The starting design is a 78-residue minibinder with three helices, set against the surface loops of the F5/8 type C domain of mouse EGF-like repeat and discoidin I-like domain-containing protein 3.

Target sequence: CSGPLGIEGGIISNQQITASSTHRALFGLQKWYPYYARLNKKGLINAWTAAENDRWPWIQINLQRKMRVTGVITQGAKRIGSPEYIKSYKIAYSNDGKTWAMYKVKGTNEEMVFRGNVDNNTPYANSFTPPIKAQYVRLYPQICRRHCTLRMELLGC

Starting design: NTPEEDKQLAKYTPAMVAQQFRNAKRQHARYKRMLKNAGEDEKKQKKTKKFGRILAEDTLDFAVVLKKWKKYLKRQAQ

Backbone model:
């Protein structure tokens, strides 16, 4: 129970990927949509980036049914040549998209802060032990390099 | 240009690009006003410096996009 859930491959559709905000350039028409947050995505605009003024950025995957989510892979991107990535993040999950639980450090009430990326391209995986059983998964960036920019995949079954 | 880049660039029309040059002019004029209006106010100076950095980054990014868009257009004319 550790295979990709289909963000990279497109099984998870654009409509299933939403976010708190989308970064837009002051000019130049570039939009860093949430549905671009796909592992190894290529192109000039190849990732999601949260807006500059977003105080609590998040990205959300609606799996459309309750699934067993065993891990996440995160990746940064080069925003038109500028390396950006999420250094750390928290994970939340929900079955109805309204009531959310934060993933906790095992045996405590402390929200787990996952280590993220250290460069703009190398994927980094984190395991959920115990696994998440939910329909919705959110990632909340905590510390970012320049901007909160992300490509990702979920693992599970 | 890669095929994925050209696919994204195909969505840009000359009218859209011309509008972005006008938008760039407006943002640079806004920056000049922010510099003038900041005076010795430390909070305004900090805000102006942040906006200036963002503006410079977007200007460099647009230059890269424009160069690649011109390459795309040249290939389509052949």
């Amino acid at each position: 129970c550790s295979g990709p859930l289909g963000i990279e491959g497109g099984i998870i559709s654009n409509q299933q990927i939403t976010a708190s905000s989308t970064h837009r350039a002051l000019f130049g028409l570039q939009k860093w949509y949430p549905y671009y947050a796909r592992l190894n995505k290529k192109g000039l605009i190849n990732a999601w980036t949260a807006a500059e003024n977003d105080r609590w950025p998040w990205i959300q995957i609606n799996l459309q049914r309750k699934m067993r989510v065993t891990g996440v892979i995160t990746q940064g991107a080069k925003r038109i040549g500028s390396p950006e990535y999420i250094k750390s993040y928290k994970i939340a999950y929900s079955n109805d998209g309204k009531t959310w639980a934060m993933y906790k450090v095992k045996g405590t009430n402390e929200e787990m802060v996952f280590r993220g990326n250290v460069d703009n391209n190398t994927p980094y995986a984190n395991s959920f032990t115990p696994p998440i059983k939910a329909q919705y998964v959110r990632l909340y960036p905590q510390i970012c390099r320049r901007h909160c920019t992300l490509r990702m995949e979920l693992l599970g079954c | 240009n890669t095929p994925e880049e050209d696919k994204q660039l195909a969505k840009y029309t000359p009218a859209m690009v011309a509008q972005q040059f006008r938008n760039a002019k407006r943002q640079h004029a806004r920056y000049k006003r922010m510099l003038k209006n900041a005076g010795e106010d430390e909070k305004k100076q900090k805000k102006t410096k942040k906006f200036g950095r963002i503006l410079a980054e977007d200007t460099l990014d647009f230059a890269v996009v424009l160069k690649k868009w011109k390459k795309y257009l040249k290939r389509q004319a052949q």

Binder helices 2 and 3 close around the target's largely hydrophobic loop from A25 to L29. Helix 1 lies along a second target loop, K42 to I45, while acidic side chains on helix 3 pair with target R79 and R146. Every structure and binding effect here is predicted by computation, and none is measured in a laboratory.

## Step 1: Positions 4 and 58

Problem: What follows from E to N at position 4, in the binder's helix 1, together with D to I at position 58, in helix 3?

Solution: A large predicted loss. Originally, binder E4 touches target K42, and binder D58 hydrogen-bonds to the backbone of target L26. Isoleucine's side chain cannot make that bond, which may matter, but the variant cannot be placed reliably and either substitution could be responsible.

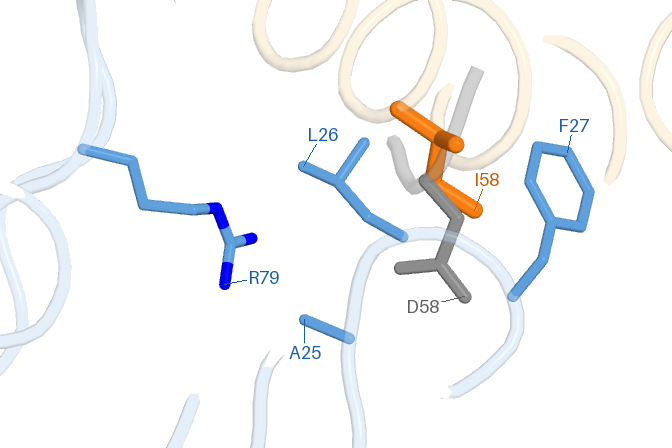
D to I at position 58, with the old side chain gray, the new one orange, and target A25, L26, F27 and R79 blue. The close-ups each come from a single predicted structure, whose polar contacts are dashed; a bond that most other predictions lack is treated as absent in the text.

## Step 2: Positions 9 and 57

Problem: How does the binder fare with L to W at position 9, in helix 1, and E to D at position 57, in helix 3?

Solution: It suffers a large predicted loss. Binder L9 only grazes target L44, while binder E57 forms salt bridges with target R79 and R146. Tryptophan adds bulk and aspartate shortens the acid's reach, but without a dependable model of the complex, the cause stays open.

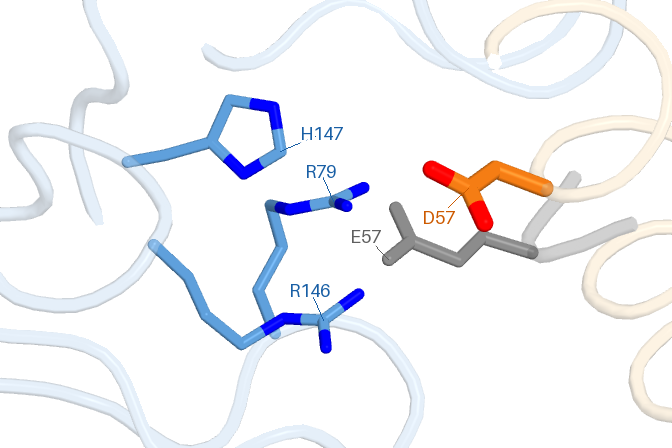
E to D at position 57, with target R79, R146 and H147.

## Step 3: Positions 20 and 59

Problem: Take Q to A at position 20, in helix 2, and T to I at position 59, in helix 3. Which way does the prediction move?

Solution: Toward a gain, and this becomes the working design. Binder Q20 hydrogen-bonds to the backbone of target G28; alanine gives that up and nestles against target F27 and L29. Binder I59 meets target F27, which threonine hardly reaches, and binder N23 also engages it. A closer, more hydrophobic fit around that ring plausibly helps, though neither substitution is tested alone.

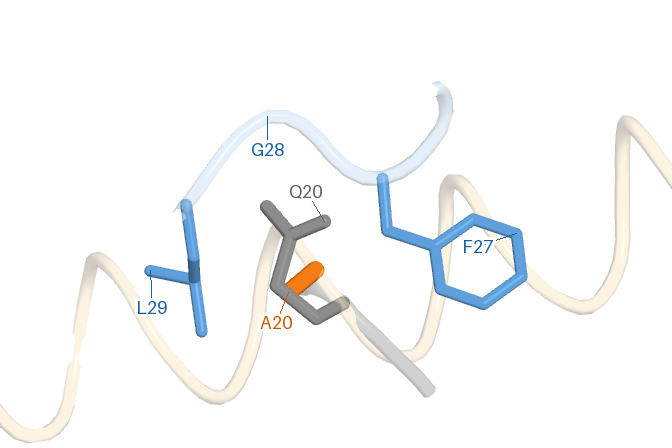
Q to A at position 20, with target F27, G28 and L29.

## Step 4: Position 27

Problem: Does Q to M at position 27, in helix 2, make a difference?

Solution: The prediction is essentially unchanged, so glutamine stays. Both side chains rest against target L26 and F27. They are similar in length, which may matter more here than polarity.

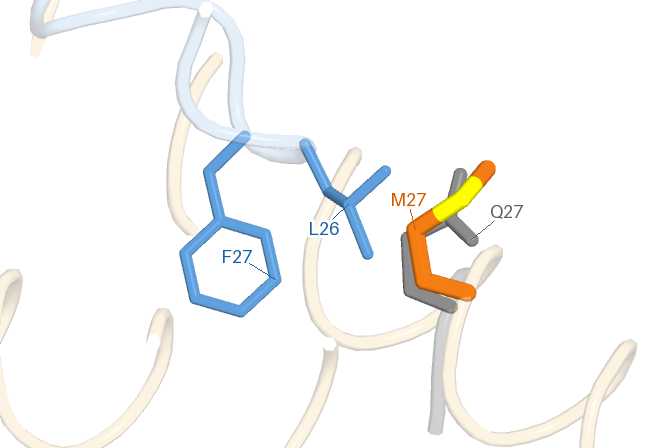
Q to M at position 27, with target L26 and F27.

## Step 5: Position 62

Problem: What does F to L at position 62, in helix 3, do?

Solution: It brings a predicted loss. Leucine touches target F27 and L29, just as phenylalanine does. The partners are the same, but the larger aromatic ring probably fills the space beside them better.

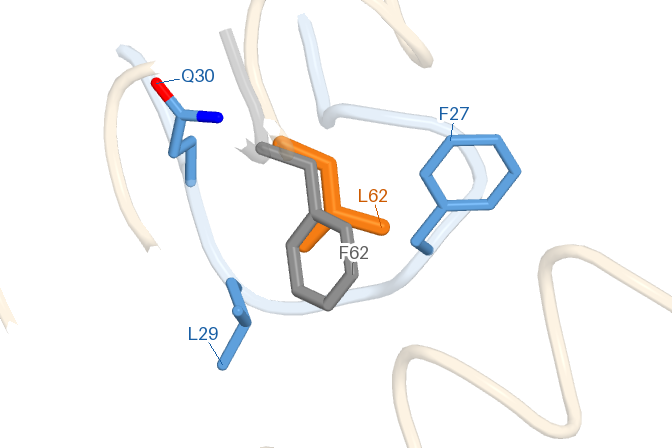
F to L at position 62, with target F27, L29 and Q30.

## Step 6: Positions 2 and 30

Problem: Consider T to S at position 2, in the opening loop, and R to K at position 30, in helix 2. What would you expect?

Solution: The pair gives a predicted loss. Neither position keeps steady contact with the target, before or after. Elsewhere, binder R53 loses a salt bridge to target E52 and binder D61 gains one to target R79, but the contacts do not explain the result.

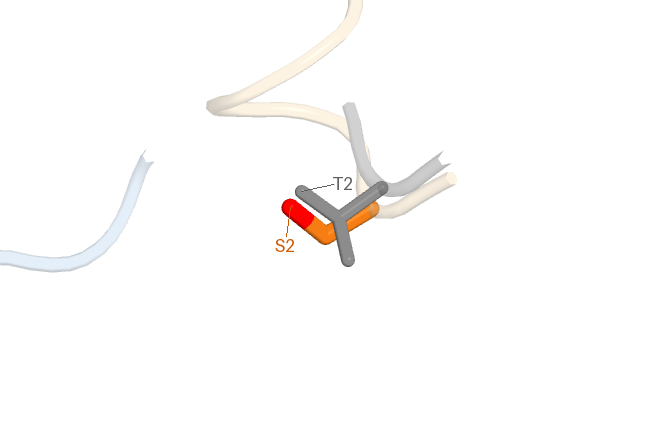
T to S at position 2, with no target residue near enough to draw.

## Step 7: Positions 4 and 62

Problem: What if F to L at position 62 comes with E to Y at position 4?

Solution: The prediction stays about level, and neither is kept. Binder Y4 touches target K42 as glutamate does, while binder L62 keeps target F27 and trades L29 for L26. Since leucine alone gives a predicted loss, tyrosine may be compensating.

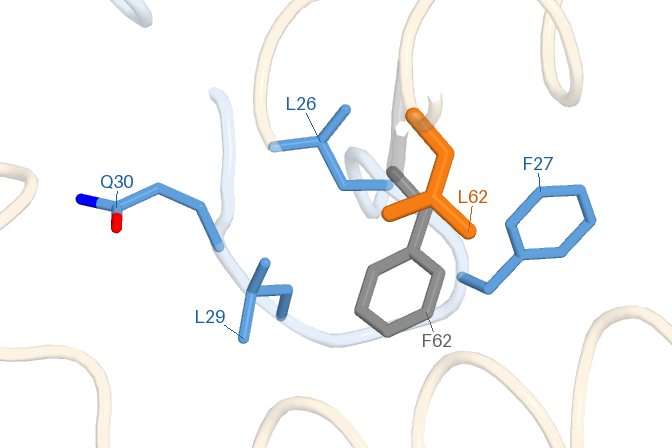
F to L at position 62, with target L26, F27, L29 and Q30.

## Step 8: Position 20

Problem: How does the design respond to A to M at position 20?

Solution: With a predicted loss. Alanine sits against target F27 and L29, whereas methionine lies against target G28 and L29, much as the original glutamine does. A small side chain may let helix 2 approach the target's ring more closely.

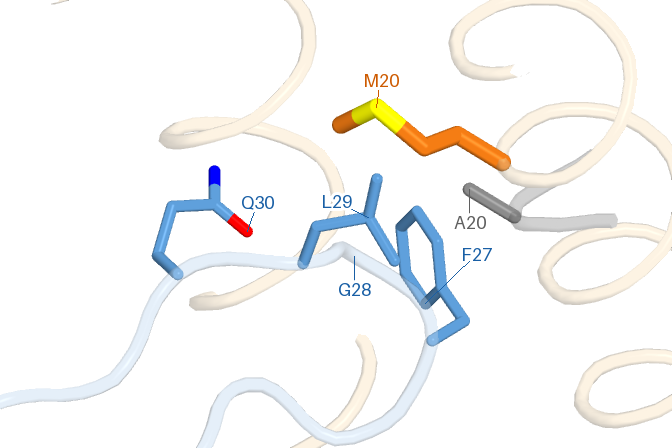
A to M at position 20, with target F27, G28, L29 and Q30.

## Step 9: Positions 23 and 65

Problem: What comes of N to M at position 23, in helix 2, with V to I at position 65, in helix 3?

Solution: A predicted loss results. Methionine still touches target F27 but lacks asparagine's hydrogen bond to its backbone. Binder I65 keeps valine's contact with target Q30 and loses the one with target L44. Either change could carry the cost.

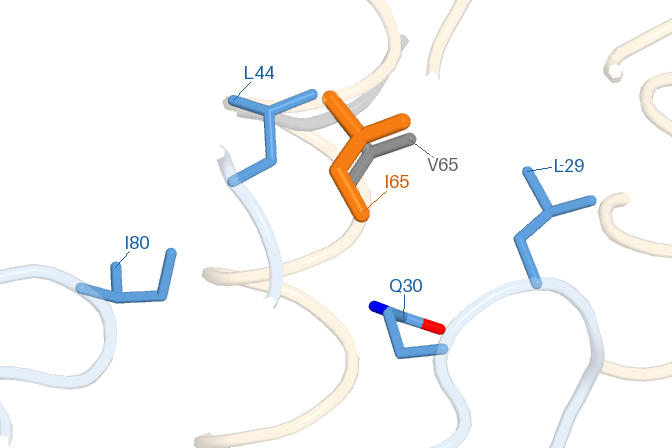
V to I at position 65, with target L29, Q30, L44 and I80.

## Step 10: Positions 54 and 61

Problem: Helix 3 receives I to M at position 54 and D to E at position 61. Gain, loss or neither?

Solution: Neither is predicted, and the working design stands. Binder M54 keeps isoleucine's contacts with target L26 and E52. The longer acid at 61 retains target I80, reaches Q30, hydrogen-bonds to W32 and pairs with R79. Such polar contacts may only repay the cost of displacing water.

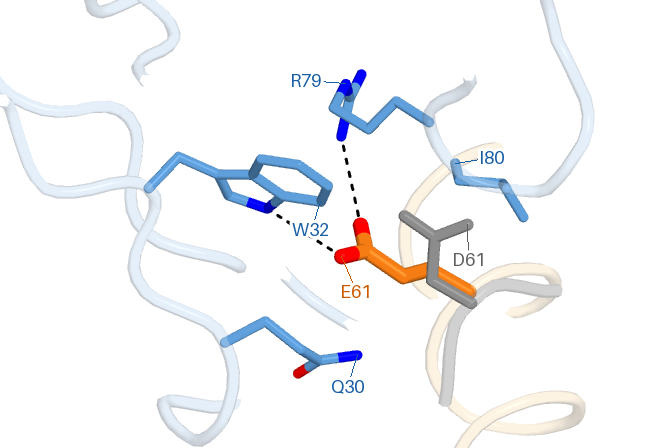
D to E at position 61, with target Q30, W32, R79 and I80.

## Step 11: Positions 23 and 57

Problem: Where do N to Y at position 23 and E to S at position 57 take the design?

Solution: To a predicted gain, and both are carried forward. Binder Y23 lies against target F27 without asparagine's backbone hydrogen bond. Binder S57 has no lasting target contact, giving up the salt bridges to R79 and R146 but also removing a negative charge near target E52. Aromatic packing and relief of repulsion may both contribute.

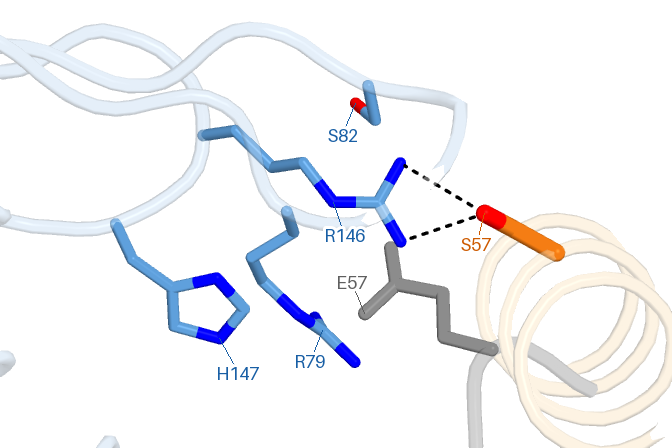
E to S at position 57, with target R79, S82, R146 and H147.

## Step 12: Positions 8 and 54

Problem: What happens with Q to M at position 8, in helix 1, and I to W at position 54?

Solution: The predicted loss is large, and the binder shifts on the target. Binder Q8 hydrogen-bonds to the backbone of target L44 and I45; methionine merely touches I45. Binder I54 has no steady partner by now, whereas tryptophan reaches target H23, A51, E52 and H147. Lost anchoring, new bulk or both could drive the shift.

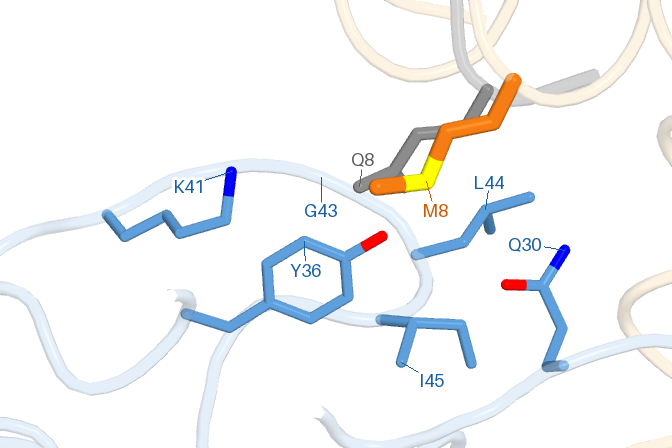
Q to M at position 8, with target residues including G43, L44 and I45.

## Step 13: Positions 4 and 12

Problem: Now combine E to Y at position 4 with Y to Q at position 12, in the loop after helix 1. What is the outcome?

Solution: A large predicted loss, with no trustworthy placement of the binder. In the working design, binder E4 touches target K42, and binder Y12 covers target L29 and hydrogen-bonds to Q30. Tyrosine at 4 is tolerated in step 7, so suspicion falls on removing the ring at 12, though that is not isolated.

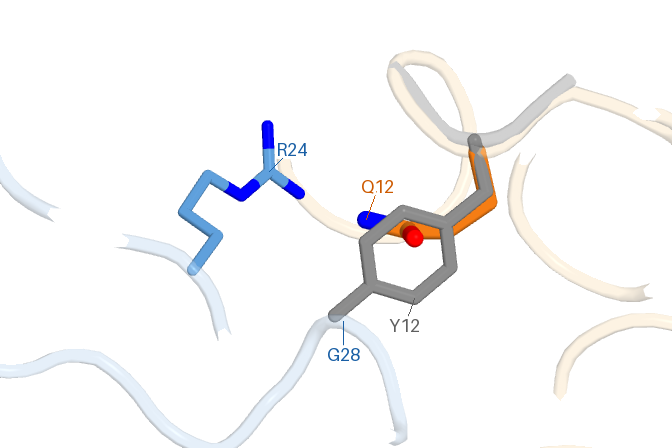
Y to Q at position 12, with the old binder laid onto the new pose beside target R24 and G28.

## Step 14: Position 58

Problem: What does D to E at position 58 do to the design?

Solution: It yields a predicted gain and joins the working design. At this stage, binder D58 touches only target F27. Glutamate keeps that contact, leans on target L26 and restores the hydrogen bond to its backbone. The extra methylene probably brings the carboxylate within comfortable reach.

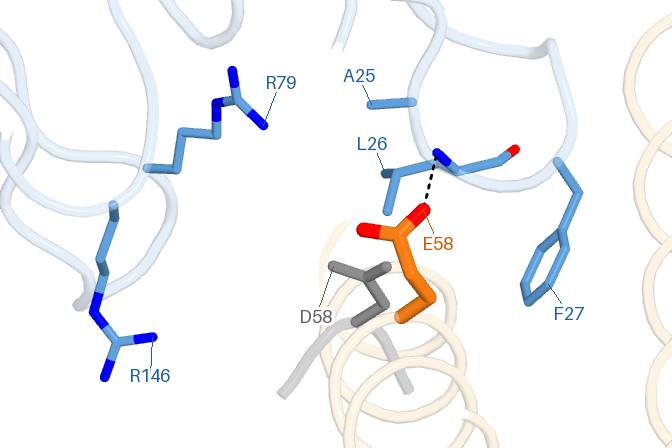
D to E at position 58, with target A25, L26, F27, R79 and R146.

## Step 15: Positions 23 and 64

Problem: How do Y to N at position 23 and V to I at position 64, in helix 3, fare together?

Solution: They produce a predicted loss. Binder N23 regains its hydrogen bond to the backbone of target F27, and either residue at 64 touches target I80. The bond may be worth less than tyrosine's ring, although the bulkier isoleucine could also contribute.

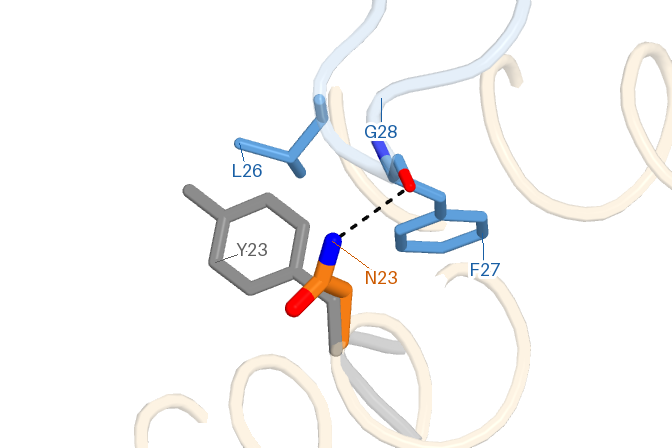
Y to N at position 23, with target L26, F27 and G28.

## Step 16: Position 9

Problem: Does L to I at position 9 move the prediction?

Solution: Yes, to a loss. Both isomers touch target L44, so the contacts offer no explanation. Isoleucine branches nearer the backbone, which may suit this helix less well.

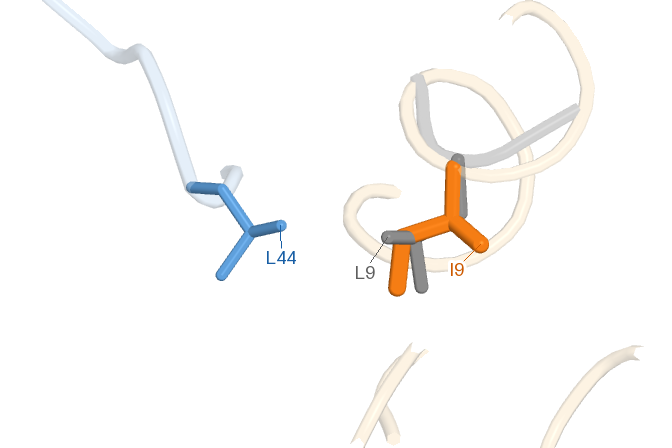
L to I at position 9, with target L44.

## Step 17: Position 23

Problem: What would you expect from Y to V at position 23?

Solution: A loss is predicted. Valine still reaches target F27 but offers much less surface than tyrosine, a likely disadvantage. Elsewhere, among other adjustments, binder Q8 parts from target G43 and binder V65 from target L26.

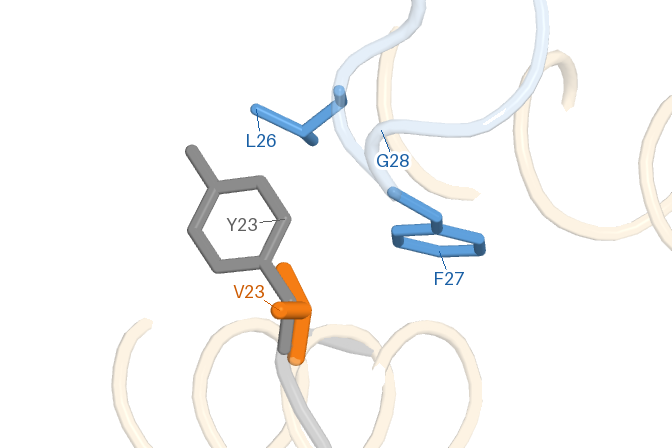
Y to V at position 23, with target L26, F27 and G28.

## Step 18: Position 23

Problem: How does Y to M at position 23 compare with the working design?

Solution: It shows a predicted loss. Methionine keeps the contact with target F27, and the surroundings adjust as they do with valine. A long, flexible hydrophobic chain apparently cannot replace a flat ring.

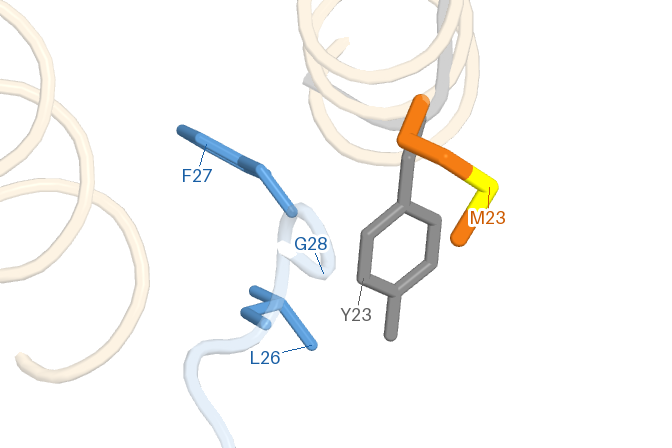
Y to M at position 23, with target L26, F27 and G28.

## Step 19: Position 23

Problem: What comes of Y to W at position 23?

Solution: A slight predicted loss, so tyrosine stays. Tryptophan also rests on target F27 and comes closer to matching tyrosine than valine or methionine does. That suggests a preference for an aromatic face, with the larger ring system fitting a little less well.

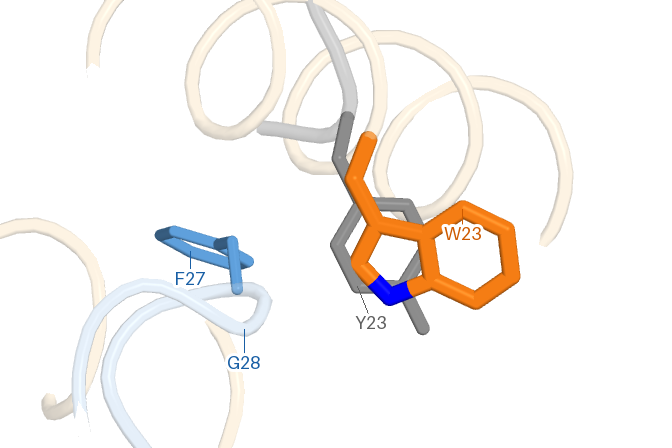
Y to W at position 23, with target F27 and G28.

## The final design

The best design is the one from step 14, a large predicted gain over the start with a confidently modelled interface. It carries Q to A at position 20, N to Y at position 23, E to S at position 57, D to E at position 58 and T to I at position 59.

Final design: NTPEEDKQLAKYTPAMVAQAFRYAKRQHARYKRMLKNAGEDEKKQKKTKKFGRILASEILDFAVVLKKWKKYLKRQAQ

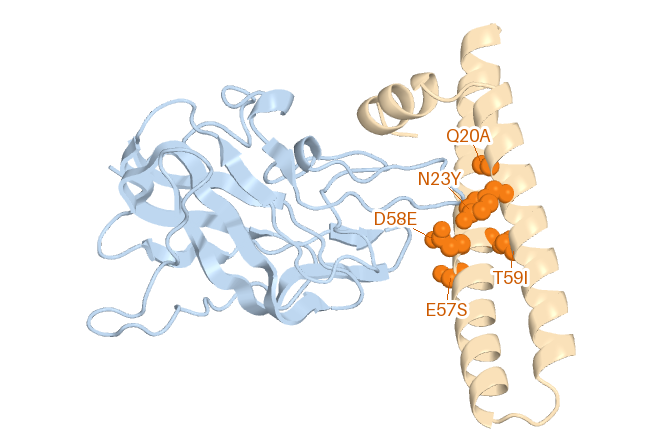
The final complex, with the target pale blue, the binder pale orange and the side chains that differ from the start as orange spheres.

## What the target wants

The predictions favor a binder that encloses target F27. Binder A20, Y23, A24, Q27, L55, E58, I59 and F62 all meet it. The preferred pattern is a small side chain at 20 and aromatic rings at 23 and 62, with tyrosine the best tried at 23. Hydrophobic I59 fits this picture, though its effect is not isolated. At 58, the predictions favor glutamate, an acid long enough to reach the backbone of target L26.

Around this core, the favored design keeps binder Q8 hydrogen-bonded to the backbone of target L44 and I45, binder L9 against target L44, and binder Y12 over target L29. The salt bridges from binder position 57 appear dispensable, and extra polar contacts from 61 bring no evident benefit.

The predictions argue against methionine at 20, valine or methionine at 23, isoleucine at 9, and leucine at 62 on its own. Removing the polar group at 8 or 58, removing the ring at 12, or placing tryptophan at 9 or 54 also calls for caution: each accompanies a large predicted loss, though always alongside another substitution.